The target is a DUF5689 domain-containing protein from Flavobacterium.

Target sequence: MKTIKSILKLLILTLAFTTVSCDDEPVDPALDLNAGNSSNSLFTAKIDGTNFVAAQTIGDFSETALGDQLIISGLTNNGKSISLQIINPSVGTFPASTESSNLSLLQYFDTAMGSINGAFSSFNPLTSTSIGTITITNFDRTNDKVSGTFSFSAYNISNSTTKLVTEGVFTNVEFDNQVD

Starting nanobody, numbered sequentially along the chain: QVQLVESGGGLVQAGDSLRLSCAASGRISLGAAVAWFRQAPGKEREFVAAIYVPFGITYYADSVRGRFTISKDNAKNTVNLRMNSLKSEDTAIYYCAAQLFFLPWGIYKPEDYHYWGQGTQVTVSS

Modelled complex:
Amino acid sequence: MKTIKSILKLLILTLAFTTVSCDDEPVDPALDLNAGNSSNSLFTAKIDGTNFVAAQTIGDFSETALGDQLIISGLTNNGKSISLQIINPSVGTFPASTESSNLSLLQYFDTAMGSINGAFSSFNPLTSTSIGTITITNFDRTNDKVSGTFSFSAYNISNSTTKLVTEGVFTNVEFDNQVD
Amino acid sequence: QVQLVESGGGLVQAGDSLRLSCAASGRISLGAAVAWFRQAPGKEREFVAAIYVPFGITYYADSVRGRFTISKDNAKNTVNLRMNSLKSEDTAIYYCAAQLFFLPWGIYKPEDYHYWGQGTQVTVSS
Repeated sequence: MKTIKSILKLLILTLAFTTVSCDDEPVDPALDLNAGNSSNSLFTAKIDGTNFVAAQTIGDFSETALGDQLIISGLTNNGKSISLQIINPSVGTFPASTESSNLSLLQYFDTAMGSINGAFSSFNPLTSTSIGTITITNFDRTNDKVSGTFSFSAYNISNSTTKLVTEGVFTNVEFDNQVD
Repeated sequence: QVQLVESGGGLVQAGDSLRLSCAASGRISLGAAVAWFRQAPGKEREFVAAIYVPFGITYYADSVRGRFTISKDNAKNTVNLRMNSLKSEDTAIYYCAAQLFFLPWGIYKPEDYHYWGQGTQVTVSS
């Protein structure tokens, strides 16, 4: 039940996301602080110094074979998104890692660049290294909300480019809780 | 353990359509990628199509582009492969696979998928 409702919201957002024009008029982040799925939620960062302000946030907390997985995403109205993935989350600091016991992955997407050329990850498969950190400052299992910070070097293997994602903040992001 | 289960395979004639479905036992995060691979007798497993579930981004092998459509059915929590204009060359065991975490440049690589189904046979007679 809860998963289906969250999936429907995500699917609707994805469809709206894919219809955004490739013309690059930045949205003023201060004017859109309350847009999105969750009142009072915030998801912001800088991409190579340019503001990223999510219009919508999505959170999911569910069981996987690797453990309990938290996914937190922020989506803009102009086809950009950031997704954070943490296995067995808690309050604390999680260096980016693709180790199955310590998985923490940060990703940036820009659909205007295409599905492969627009995908960037904290993981660099050529060097087998990850550069980034997620810090969870509040993990409210009673109200299903999470807050924290993040930063990472976002690498794209297809065009060998890197984007620097800094000053990442998420505040009171609701997640669809399917654990227990 | 999480188990992926494929259904919808069978024997059809060239030019026919089929719909394959992939479901998971237990709870699977929908922040992951789901793909179909296929393996014909005596050949290696090859990529067919994939979908990155959160944003609906789709990927197709050149041999199936325009004939096959991958989609997510959120109400049933399934990933489906609609196969139109089937050819004898499409005869294979079709496998569903999932990435627990998204590896966009690994989308075509079987070794970058963490869960696999047991496969469903599709046979296209001329």

Every structure and every effect on binding here is predicted rather than measured.

Round one tries W105V in the binder's CDR3, and computed binding goes down. The tryptophan rests against the target's S121, P125 and I157, but with valine the model cannot place the nanobody reliably. Valine is probably too small to span that patch.

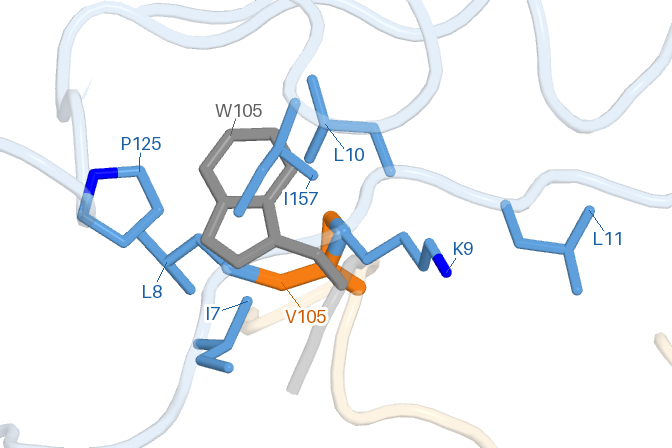
W105V near target P125 and I157, with the old side chain gray, the new one orange and target residues blue. These views use one predicted model apiece and draw its polar contacts as dashes; the description keeps to bonds found in a majority of the models.

Round two pairs F102Y with W105F, both in CDR3, and is disfavored by the calculation. Binder F102 lies against target Q107 and F109, and its backbone hydrogen-bonds to Q107. Both swaps keep an aromatic ring, yet the docking becomes uncertain, and either could be responsible.

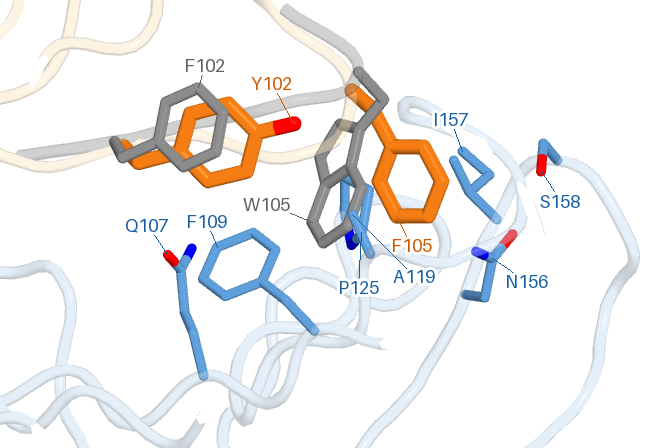
F102Y and W105F overlaid on the earlier pose, with target Q107, F109, P125 and I157.

Next comes Y52Q in CDR2, and computed binding drops. The tyrosine meets target F109 ring to ring. Glutamine, flexible and polar, is likely a poor substitute for that flat surface, and no dependable pose emerges.

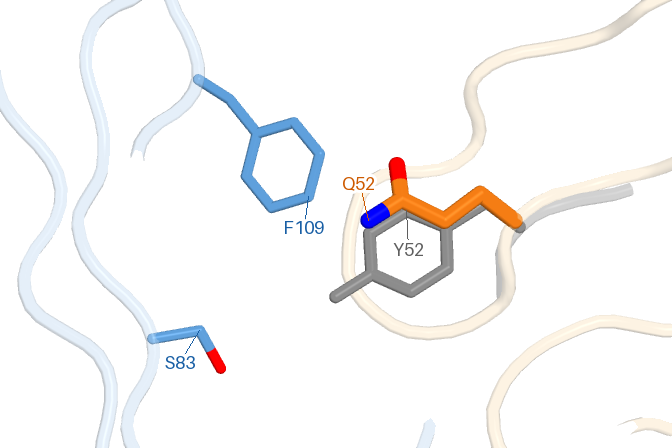
Y52Q beside target S83 and F109.

Round four combines F102Y with Y115F, and the calculation disfavors it. Binder Y115, in CDR3, touches target A65 before the swap, and afterward the whole arrangement is in doubt. Two disfavored pairs now share F102Y, which casts suspicion on the added hydroxyl without isolating it.

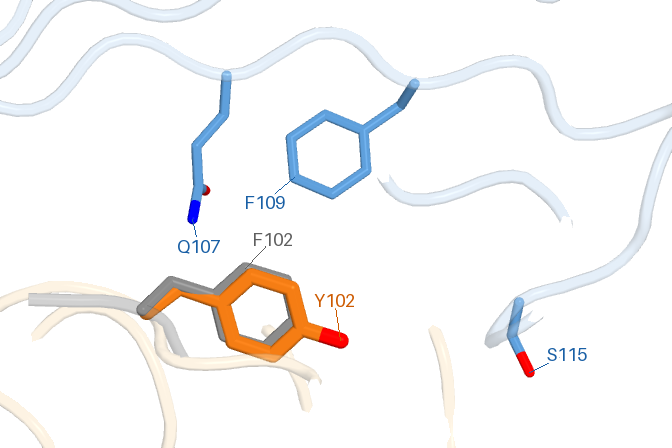
F102Y overlaid on the earlier pose, with target Q107, F109 and S115.

With F101V in CDR3, computed binding falls. The phenylalanine nestles against target L103 and L105, while the valine variant has no trustworthy placement. A short side chain probably cannot cover both leucines.

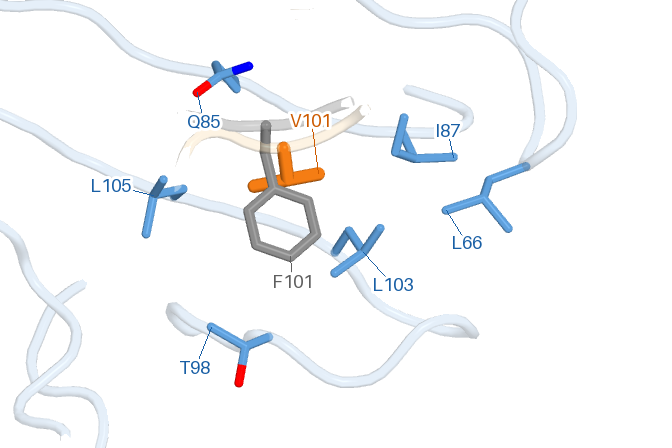
F101V among target L66, I87, L103 and L105.

Round six, G31Y in CDR1, is disfavored by the calculation. The glycine only grazes target I71, and with tyrosine the model loses confidence in the complex. The ring may not fit, or the loop may need glycine's flexibility, but such a faint contact cannot tell us which.

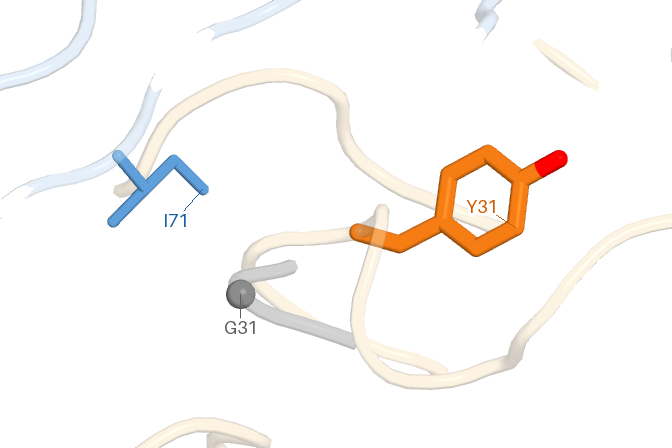
G31Y overlaid on the earlier pose, with target I71.

Round seven tests F101L, and computed binding goes down. Leucine is larger than valine and still hydrophobic, yet it too leaves the pose unresolved. Together the two swaps suggest that target L103 and L105 suit a broad aromatic ring better than a branched chain.

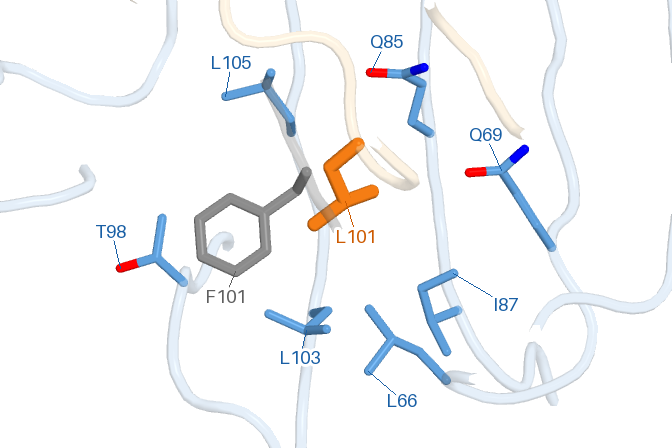
F101L among target Q85, I87, L103 and L105.

Round eight brings L30W in CDR1 and F55V in CDR2, and computed binding rises sharply. Neither leucine nor tryptophan at binder position 30 has a consistent target contact. V55 touches the same target residues as the phenylalanine did: L75, S81 and F109. The nanobody shifts, bringing its Y52 against target S83 and its I57 against target T111. The smaller residue may let CDR2 settle more snugly, though this round cannot divide the credit. Both swaps enter the current lead.

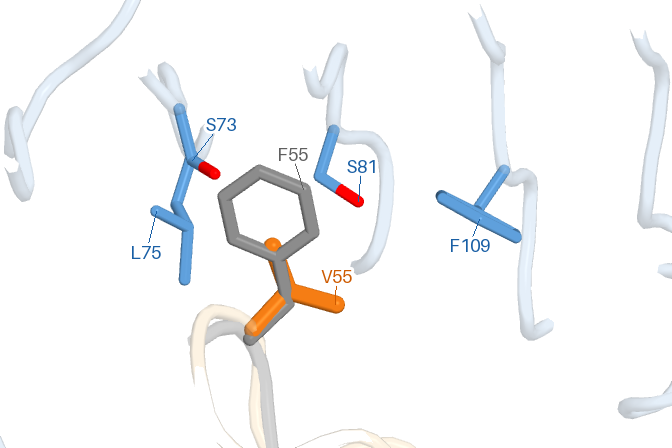
F55V, with the old binder overlaid, beside target S73, L75, S81 and F109.

Round nine makes L103Q in the binder's CDR3, and the calculation favors it. The leucine leans on target L105, which the glutamine merely brushes. As the pose adjusts, binder F101 gains contacts with target Q85, I87 and S104, while binder W105 loses target I157. The benefit may come from seating F101 better, more than from any bond made by the glutamine. Q103 joins the current lead.

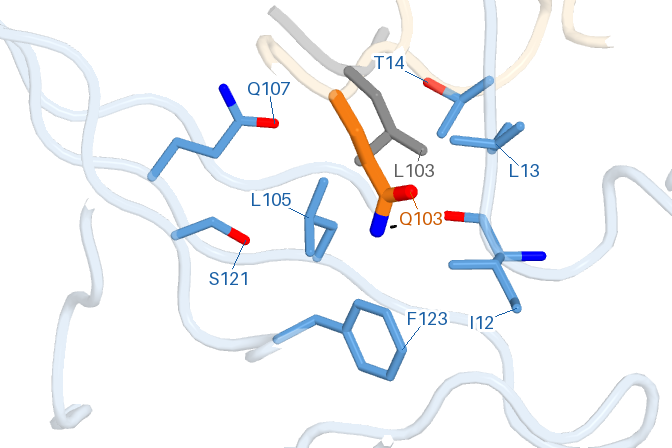
L103Q near target L105, Q107, S121 and F123.

Round ten tries R27F in CDR1, and computed binding falls steeply. The arginine forms a salt bridge with target D180 and a hydrogen bond to the backbone of target Q178. Phenylalanine can do neither and finds no lasting partner. The pose moves, and although W105 regains target I157, the binder loses V55's contact with S81, F101's contact with I87 and L100's backbone hydrogen bond to Q69. The cost plausibly reflects both the missing polar links and this wider loosening.

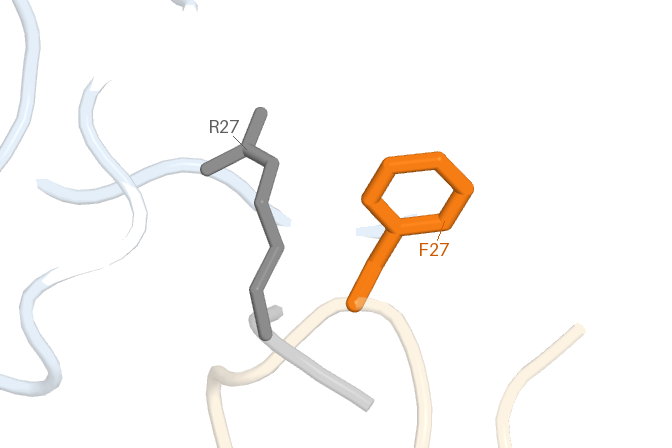
R27F, with the old binder overlaid and no target residue close enough to be drawn.

Round eleven reverses an earlier swap with V55F, and is strongly disfavored by the calculation. Valine sits against target L75, S81 and F109, whereas restoring the ring leaves no convincing pose. Since W30 is still present, this shows that valine matters in the current lead, probably because it is compact.

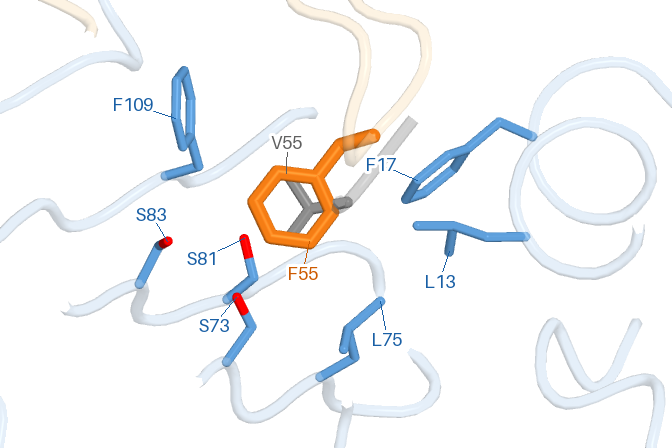
V55F beside target S73, L75, S81 and F109.

Round twelve swaps two CDR2 tyrosines, Y52D and Y59Q, and computed binding goes far down. Y52 now hydrogen-bonds to target S83 and lies against both S83 and F109, while Y59 covers target S115 and I116. With both rings gone, the placement is unreliable. Losing aromatic cover over hydrophobic residues is a likely cause, consistent with Y52Q, but the two effects cannot be separated.

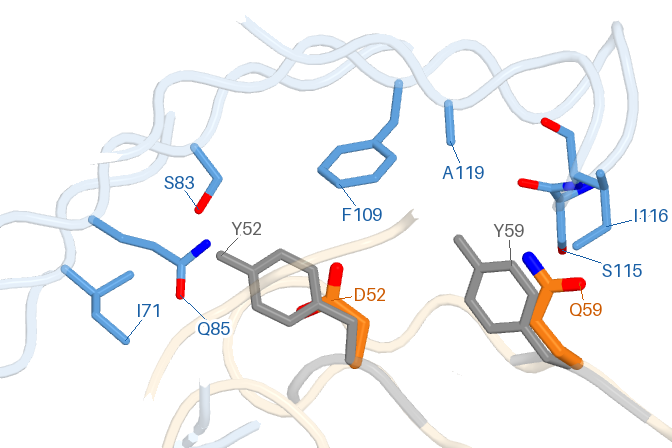
Y52D and Y59Q overlaid on the earlier pose, with target S83, F109, S115 and I116.

For V55Y, the calculation is heavily unfavorable. Tyrosine might in principle hydrogen-bond to a nearby target serine, but as with phenylalanine, the model cannot settle on a complex. The site formed by target L75, S81 and F109 appears too tight for a ring in this pose.

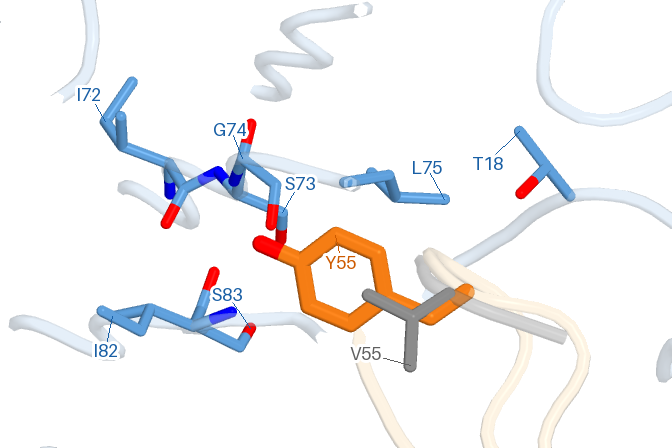
V55Y overlaid on the earlier pose, with target S73, L75 and S83.

Round fourteen makes P104I in CDR3, and computed binding goes up. The proline touches target Q107 and A119. Isoleucine keeps the A119 contact and adds a backbone hydrogen bond to Q107, plausibly because it has the backbone NH that proline lacks.

The pose shifts again. Binder F102 recovers its own backbone bond to Q107, and binder W105 reaches target N156 and trades its packing against target F123 for a hydrogen bond to that residue's backbone. Binder R27 loses its links to Q178 and D180, so those are evidently dispensable in this arrangement. I104 becomes part of the current lead.

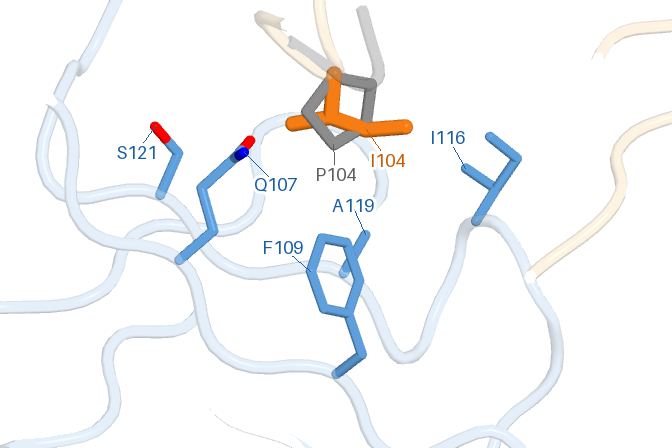
P104I beside target Q107, F109, A119 and S121.

Round fifteen combines L100P and W105F in CDR3, and is disfavored by the calculation. Proline keeps the leucine's contact with target L66 and its backbone bond to Q69, and also touches T64. Phenylalanine holds on to target P125 and I157 but gives up S121, N156 and the hydrogen bond to F123, having no ring NH to donate. In the shifted pose, binder F101 reaches target L66 and binder Y115 bonds to the backbone of target A65. Losing tryptophan's reach is a reasonable explanation, though the proline may contribute.

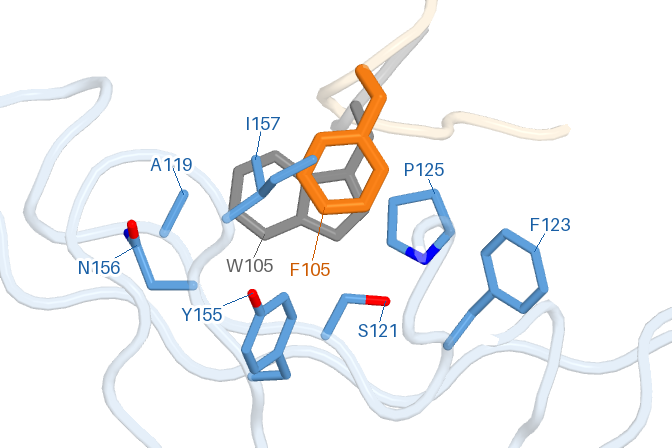
W105F among target S121, F123, P125, N156 and I157.

The best design overall comes from round fourteen and carries L30W, F55V, L103Q and P104I. Its computed binding is far above the starting nanobody's, and its interface is predicted with confidence.

Final sequence: QVQLVESGGGLVQAGDSLRLSCAASGRISWGAAVAWFRQAPGKEREFVAAIYVPVGITYYADSVRGRFTISKDNAKNTVNLRMNSLKSEDTAIYYCAAQLFFQIWGIYKPEDYHYWGQGTQVTVSS

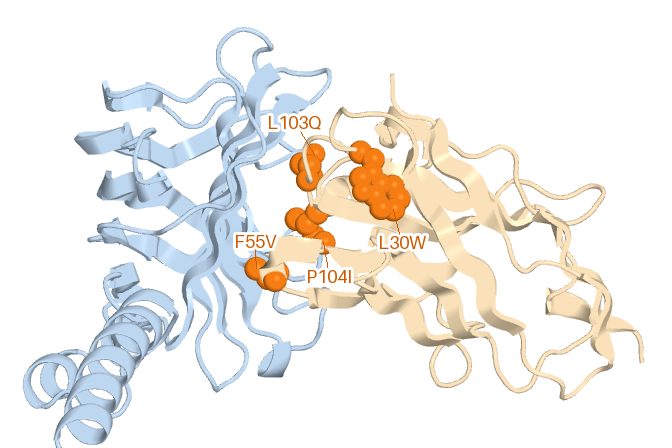
The whole final complex, with the target pale blue, the binder pale orange and the side chains that differ from the start as orange spheres.

Against this target, the predictions favor an interface carried by CDR3 and CDR2. In the binder's CDR3, they favor phenylalanine at 101 against target I87, L103 and L105, and tryptophan at 105 spanning target S121, P125, N156 and I157. F102 stays against target F109, glutamine is preferred to leucine at 103, and isoleucine at 104 offers a backbone hydrogen bond to target Q107. In CDR2, they favor a compact valine at 55 against target L75, S81 and F109, alongside tyrosine at 52 over target S83 and F109. Y59 covers target S115 and I116, though it was never tested alone, and the contribution of binder W30 is unknown.

The predictions argue against shrinking the binder's aromatics at 101 and 105, replacing Y52 with a nonaromatic polar residue, or putting rings at 27, 31 or 55. F102Y also deserves caution, though it was only tried in pairs.